Side-chain swaps in a nanobody against a bacterial GIY-YIG domain-containing protein

The target was a bacterial GIY-YIG domain-containing protein with the sequence: MHFAYMVRCSDNSLYSGYTKGNGPEKRIEMHNRGIGSKYTRARLPVKLVYFEKFQSKSEAMKREYAFKKLNKKQKEKLVKEFGME

The starting nanobody, numbered sequentially along its chain, was: QVQLVESGGGLVQPGGSLRLSCVDSRSLSSVIQINWYRQAPGKERELVAALYGRSLTYYADSVKGRFTISRDNAKNTVYLQMRDLKPEDTAVYYCNLQYRYSYGEDPWGQGTQVTVSS

Folding the sequences together gives this model.
């Protein structure tokens, strides 16, 4: 499966990304090891707070790109309705 | 094994309305996202409406203002209300439910045909 996800960073910001596998947890582990991204490396620890799953990489990446277009209020509403936090 | 059943499609004149239903044998209480897709002959499947959690919605530009997605948890049913239907809305419509606890592929139903013609 392919995943578009958001993590909560230590500064309370949200970071969105894409990953493939049996869930987004392996990618979150990479972020927390400092090998995920420059943005999250400066804002550790991060925790998974939102995800959507897709059968294709292109759908997941398109959705991940759409997350980067959302304002903070819209992203926080997604996270709140998802209920992982 | 198919656990989703879409219904409510049919033949309708341009400008008409239909309400599609999607029933799942599983409880909606753990459903975190509801999607309505459509697929016209010879075209790729496209997302037309989504409901994230209880209240945050998305609509494709082609249906915005005409389609309304909703859910009734007591009946384990999700809906797509379609108004002001156009010939370009002709397609098989599918619902897809994403569950918080599942990272695997969710099954698809058979879909329901919507045909808009004069």
């Amino acid at each position: 499966m392919h995943f578009a996800y958001m993590v909560r960073c230590s500064d309370n910001s949200l970071y969105s990304g894409y990953t493939k596998g049996n869930g987004p947890e392996k990618r979150i582990e990479m972020h927390n090891r400092g090998i995920g991204s420059k943005y999250t490396r400066a804002r550790l620890p991060v925790k998974l707070v939102y995800f959507e799953k897709f059968q294709s990489k292109s759908e997941a990446m398109k959705r991940e790109y759409a997350f980067k277009k959302l304002n903070k209020k819209q992203k926080e509403k997604l996270v709140k309705e998802f209920g992982m936090e | 094994q198919v656990q989703l059943v879409e219904s409510g499609g049919g033949l309708v004149q341009p400008g008409g309305s239909l309400r599609l239903s999607c029933v799942d044998s599983r409880s909606l209480s753990s459903v975190i996202q509801i999607n309505w897709y459509r697929q016209a002959p010879g075209k790729e499947r496209e997302l037309v409406a989504a409901l994230y959690g209880r209240s945050l919605t998305y609509y494709a530009d082609s249906v915005k203002g005409r389609f309304t997605i909703s859910r009734d948890n007591a009946k384990n049913t999700v809906y797509l209300q379609m108004r002001d239907l156009k010939p370009e809305d002709t397609a098989v419509y599918y619902c897809n439910l994403q569950y918080r606890y599942s990272y695997g592929e969710d099954p698809w139903g058979q879909g329901t045909q919507v045909t808009v013609s004069s």

All structures and binding effects described here were predicted by computation, and none was measured.

(1) The first candidate changed the starting nanobody, the initial template, from Y to F at position 52 and G to I at position 104. Y52 in CDR2 had rested against target E52, R63 and L78, while the backbone of G104 in CDR3 had hydrogen-bonded to target K53. Predicted affinity was lower. No reliable bound arrangement emerged, so the loss of the hydroxyl could not be weighed against the added bulk.

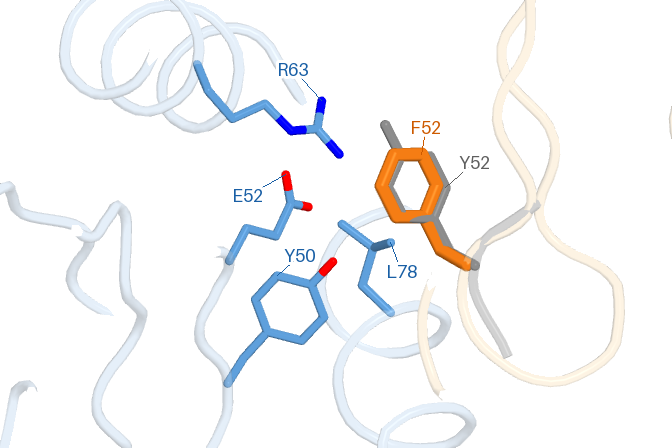
Y to F at position 52, overlaid on the template's pose near target E52, R63 and L78, with the old side chain gray, the new one orange and target residues blue. Throughout, dashed lines are the polar contacts of just the one model drawn; the text counts only contacts that most of the models share.

(2) The next swaps were Q to N at position 33 in CDR1 and Q to W at position 98 in CDR3. Q33 had touched target E52, and Q98 had lain against target K53 and hydrogen-bonded to its backbone. This candidate was a poorer predicted binder. Its placement was uncertain, but shortening one amide side chain and replacing the other may have spoiled the fit along that target strand.

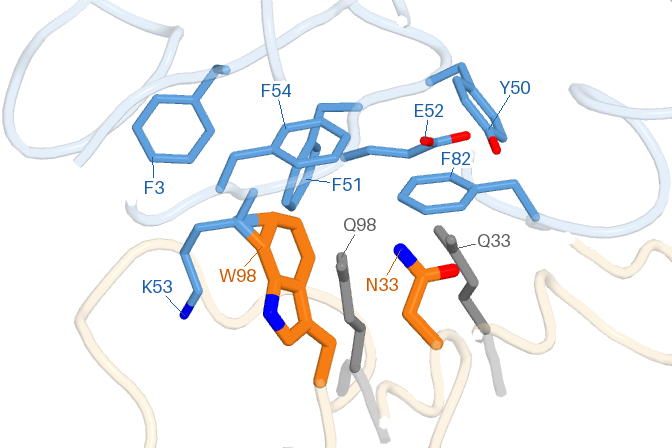
Q to W at position 98 and Q to N at position 33, beside target F51, E52 and K53.

(3) Two CDR3 tyrosines were swapped, Y to L at position 99 and Y to K at position 103. Y99 had no consistent partner, whereas Y103 had nestled among target F3, N22, G23, P24, E25 and F51, with a hydrogen bond to E25. The result was expected to be a weaker binder. New contacts could not be assigned, although a flexible lysine would plausibly fill that site less well than a ring.

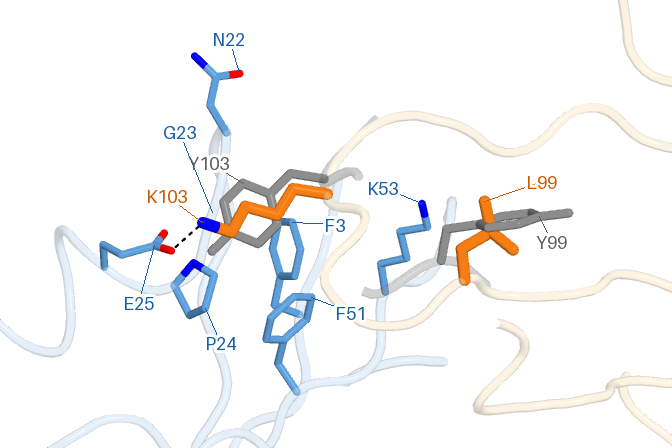
Y to K at position 103 and Y to L at position 99, with target F3, P24, E25 and F51.

(4) This candidate combined Y to Q at position 52 with Y to D at position 99. Of the two old residues, only Y52 had steadily touched the target, at E52, R63 and L78. Predicted affinity fell below the template's. The complex could not be modelled with confidence, but the earlier contacts made the missing ring at position 52 the likelier cause.

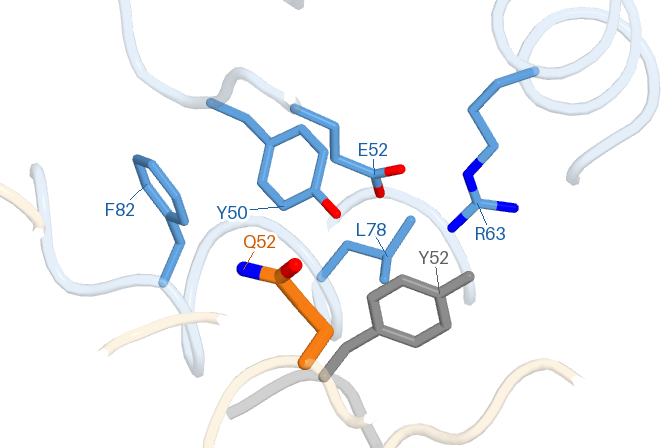
Y to Q at position 52, near target E52, R63 and L78.

(5) S to K at position 55 in CDR2 was paired with S to G at position 102 in CDR3. S55 had hydrogen-bonded to target K77 and E81, and S102 to target K53 through both backbone and side chain. The pair gave a poorer predicted binder, with no dependable structure. Both swaps removed a bonding hydroxyl, and the lysine may also have been repelled by target K77.

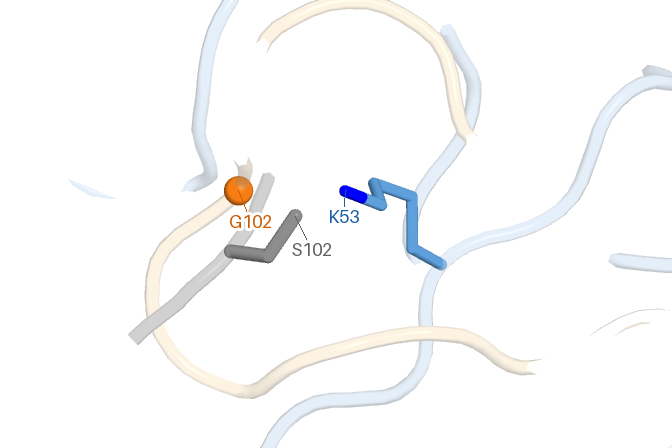
S to G at position 102, next to target K53.

(6) The swaps here were L to I at position 56 and Y to D at position 103. L56 in CDR2 had leaned on target K77 and L78, and Y103 had occupied the site around target F3, P24 and E25. Binding was expected to be weaker. The new contacts were unresolved, but aspartate would remove the aromatic surface and bring a negative charge near target E25.

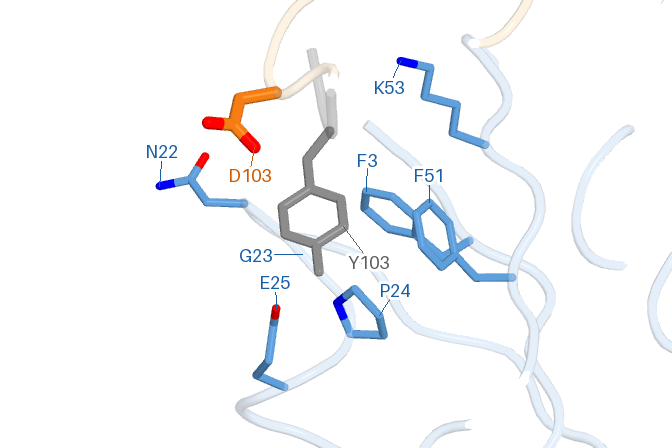
Y to D at position 103, overlaid on the template's pose near target F3, P24, E25 and F51.

(7) S to K at position 55 returned, now with Q to Y at position 98. The serine had bonded to target K77 and E81, and the glutamine to the backbone of target K53. Predicted affinity was again lower. With no trustworthy placement, it could only be inferred that larger side chains disturbed one or both sets of hydrogen bonds.

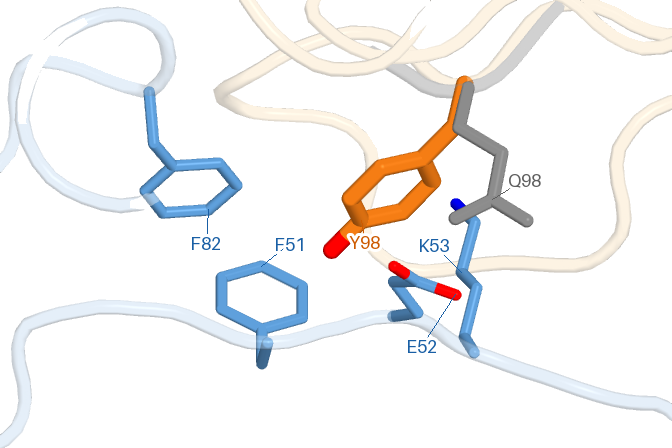
Q to Y at position 98, overlaid on the template's pose beside target F51, E52 and K53.

(8) CDR2 received Y to K at position 52 and R to K at position 54. Y52 had contacted target E52, R63 and L78, and the R54 backbone had bonded to target E81. The candidate was a poorer predicted binder and settled into no clear orientation. Since lysine retains the backbone used at position 54, suspicion fell mainly on the lost tyrosine.

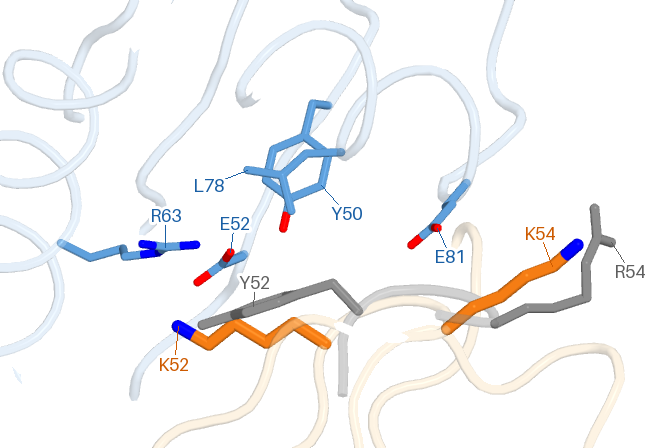
Y to K at position 52 and R to K at position 54, with target E52, R63, L78 and E81.

(9) I to T at position 32 in CDR1 was combined with Y to F at position 99. I32 had touched target F82, and Y99 had lacked a steady contact. Predicted affinity was much higher, and this candidate became the template. T32 still rested on target F82, while F99 only grazed target F51. These modest differences did not explain so large a gain, and neither swap was tested alone.

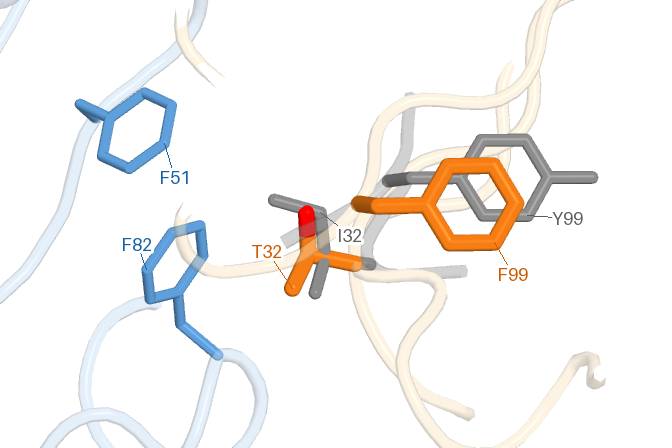
I to T at position 32 and Y to F at position 99, near target F51 and F82.

(10) The new template was given Q to Y at position 33 and Y to H at position 101. In it, Q33 had lain against target E52, and Y101 in CDR3 against target M84. A much weaker binder was expected. No convincing complex was obtained, leaving crowding at position 33 and an altered CDR3 shape as possible causes.

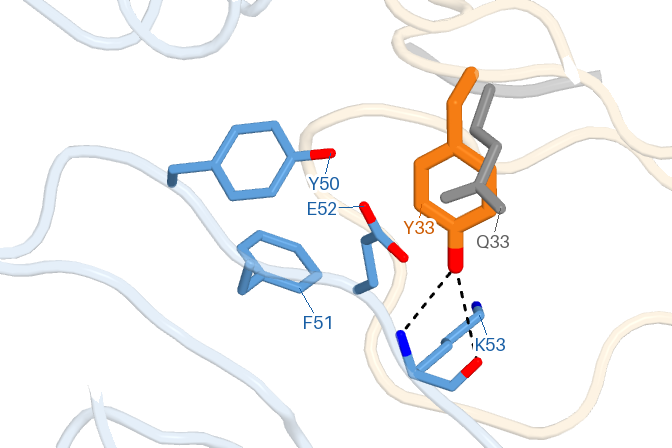
Q to Y at position 33, beside target Y50, F51, E52 and K53.

(11) The next candidate carried S to R at position 102 and G to H at position 104. Both old residues had bonded to target K53 through their backbones, and S102 also through its side chain. Predicted affinity dropped. The backbone bonds survived but the side-chain bond did not, and that loss, or a positive arginine beside target K53, may have been responsible.

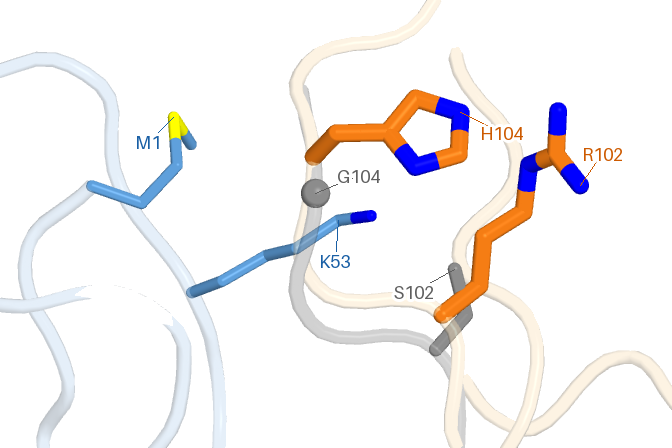
S to R at position 102 and G to H at position 104, with target M1 and K53.

(12) L to R at position 56 accompanied Y to G at position 101. The leucine had touched target K77 and L78, and the tyrosine target M84. This was a far poorer predicted binder, and its contacts could not be established. Arginine may have been repelled by target R63 and K77, while glycine may have loosened CDR3.

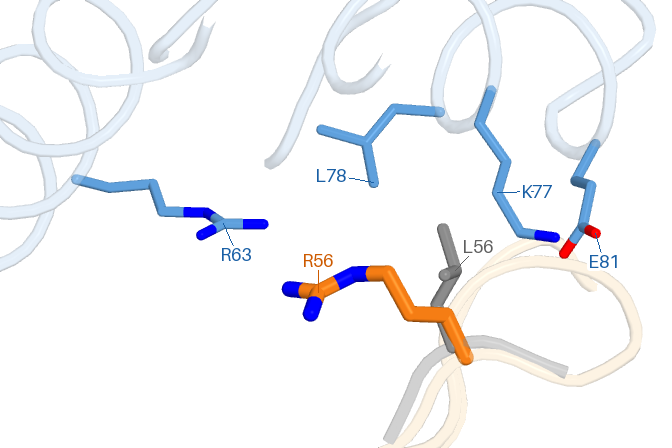
L to R at position 56, overlaid on the template's pose near target R63, K77 and L78.

(13) The swaps were S to A at position 55 and Y to W at position 103. S55 had bonded to target E81, while Y103 had bonded to target E25 and touched F3, G23, P24 and F51 around it. Predicted affinity was much lower. The binding mode was uncertain, but both bonding hydroxyls were gone, and tryptophan may have been too large for the tyrosine's site.

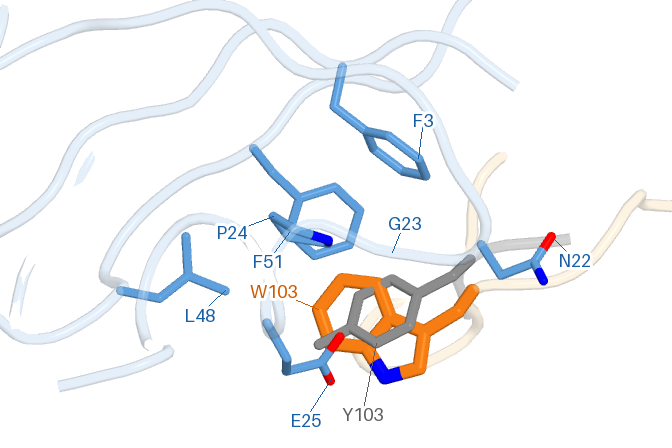
Y to W at position 103, among target F3, P24, E25, L48 and F51.

(14) Adjacent CDR2 residues were swapped, S to K at position 55 and L to Y at position 56. S55 had bonded to target E81, and L56 had rested on target K77 and L78. The candidate was expected to bind far more weakly. It could not be placed reliably, and extra bulk and positive charge near target K77 were only a tentative explanation.

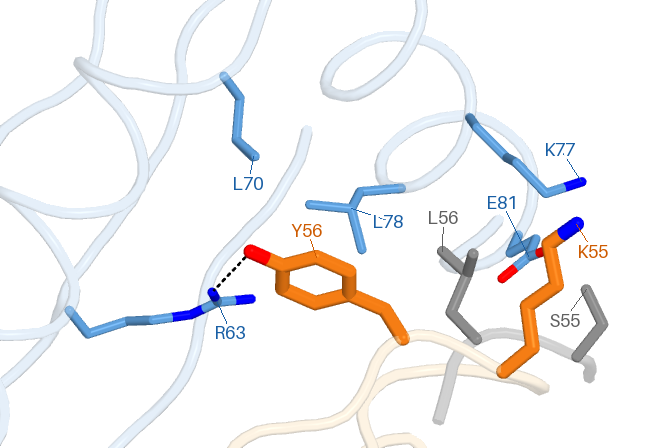
L to Y at position 56 and S to K at position 55, with target R63, K77, L78 and E81.

(15) CDR3 received R to H at position 100 and Y to S at position 101. R100 had lain along target F82 and G83, bonding to the F82 backbone, and Y101 had touched target M84. A much poorer predicted binder resulted. No firm contacts could be read, but the shorter side chains may have failed to reach the target's C-terminal segment.

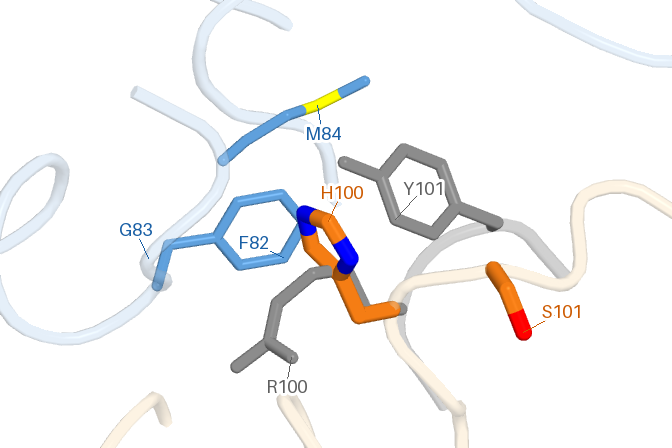
R to H at position 100 and Y to S at position 101, beside target F82, G83 and M84.

(16) L to D at position 56 was paired with E to Y at position 105 in CDR3. L56 had touched target K77 and L78, while E105 had touched target M1 and bonded to target Q55. Predicted affinity was higher, and both swaps entered the template. D56 formed a salt bridge with target R63, and Y105 spread across target M1, K53, F54 and Q55. Binder Q33 and F99 gained hydrogen bonds to target K53, and framework Y37 gained one to target E59. In exchange, binder S55 lost its bond to target E81, Q98 its bond to the target K53 backbone, and Y101 its contact with target M84. Charge pairing, aromatic packing or this wider rearrangement could each have contributed.

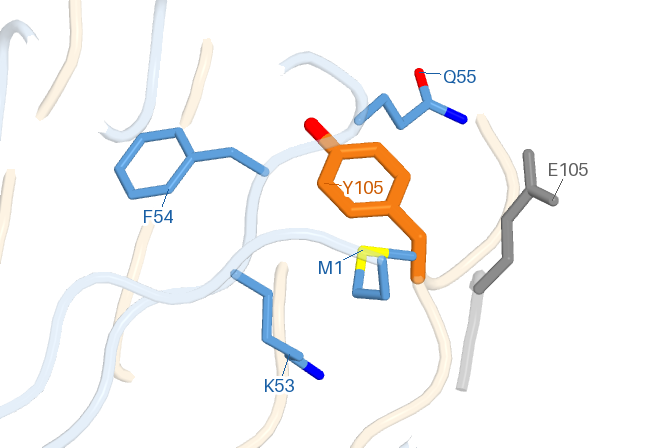
E to Y at position 105, with target M1, K53, F54 and Q55.

(17) This candidate had F to D at position 99 and G to L at position 104. Both old residues had bonded to target K53 through their backbones. It was expected to be a stronger binder and became the template. Both bonds persisted, and binder R100 gained a hydrogen bond to the backbone of target G83. Neither new side chain made a steady target contact, so the benefit may have come indirectly through loop shape.

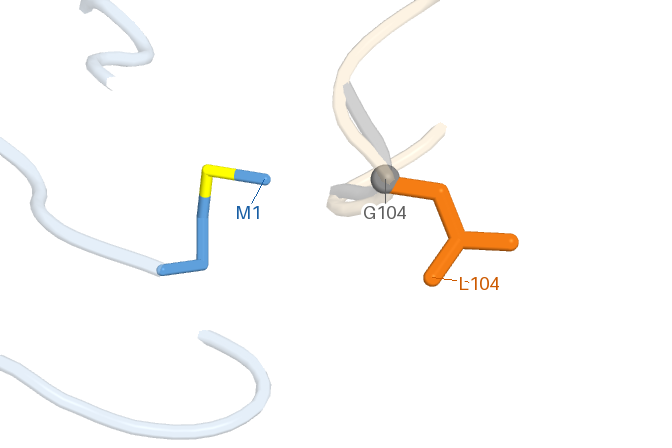
G to L at position 104, near target M1.

(18) Y to W at position 52 was combined with S to L at position 55. Y52 had rested on target E52 and R63, and S55 had only brushed target K77. Predicted affinity was much lower. W52 kept those partners and added target F54, L55 lay against target K77, and binder Q33 against target K53, but the backbone of binder R54 lost its bond to target E81. The larger residues may have displaced CDR2 at a cost that outweighed the extra contact.

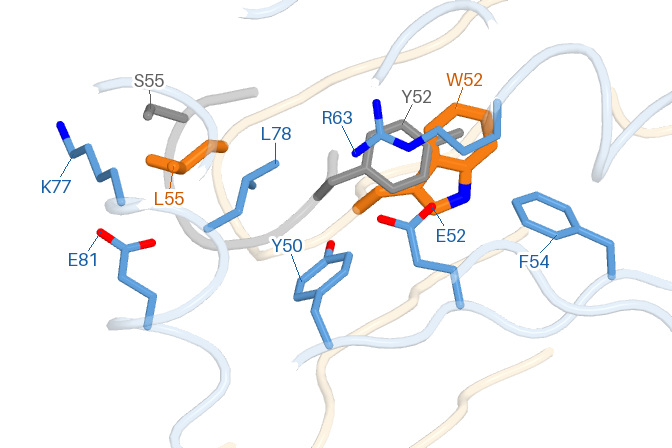
Y to W at position 52 and S to L at position 55, with target E52, F54, R63, K77 and E81.

The best design was candidate 17, a far better predicted binder than the starting nanobody. It carried T32, D56, D99, L104 and Y105, and its sequence was: QVQLVESGGGLVQPGGSLRLSCVDSRSLSSVTQINWYRQAPGKERELVAALYGRSDTYYADSVKGRFTISRDNAKNTVYLQMRDLKPEDTAVYYCNLQDRYSYLYDPWGQGTQVTVSS

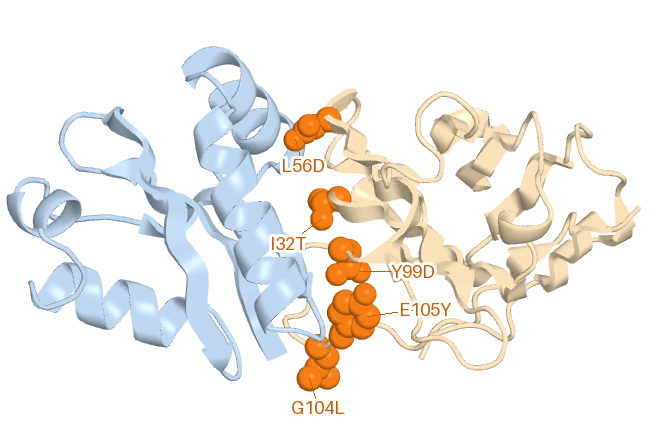
The final complex, with the target pale blue, the binder pale orange and side chains that differ from the start as orange spheres.

Overall, the predictions favored a binder whose CDR3 gathered around target K53, with backbone hydrogen bonds from positions 99, 102 and 104 and support from Q98 and from Q33 in CDR1. They favored tyrosine at position 103, for the site formed by target F3, P24, E25 and F51, and at position 105, over target M1 and K53 to Q55. Binder T32 and R100 held target F82, and framework Y37 and W108 met target E59 and Q55. In CDR2, the preferred set was Y52 against target E52 and R63, the R54 backbone bonded to target E81, a small serine at position 55, an acidic residue at position 56 facing target R63, and Y58 bonded to target K62.

The predictions disfavored every candidate that replaced Y52, S55 or Y103, put a ring at position 33 or 98, removed the S102 hydroxyl, shrank Y101, or placed arginine or tyrosine at position 56. Because all swaps came in pairs, these preferences remained inferences: D99 appeared in both a poorer and a better predicted binder. The favored pattern was to keep the anchoring tyrosines and backbone hydrogen bonds, and to avoid added bulk or positive charge near target R63 and K77.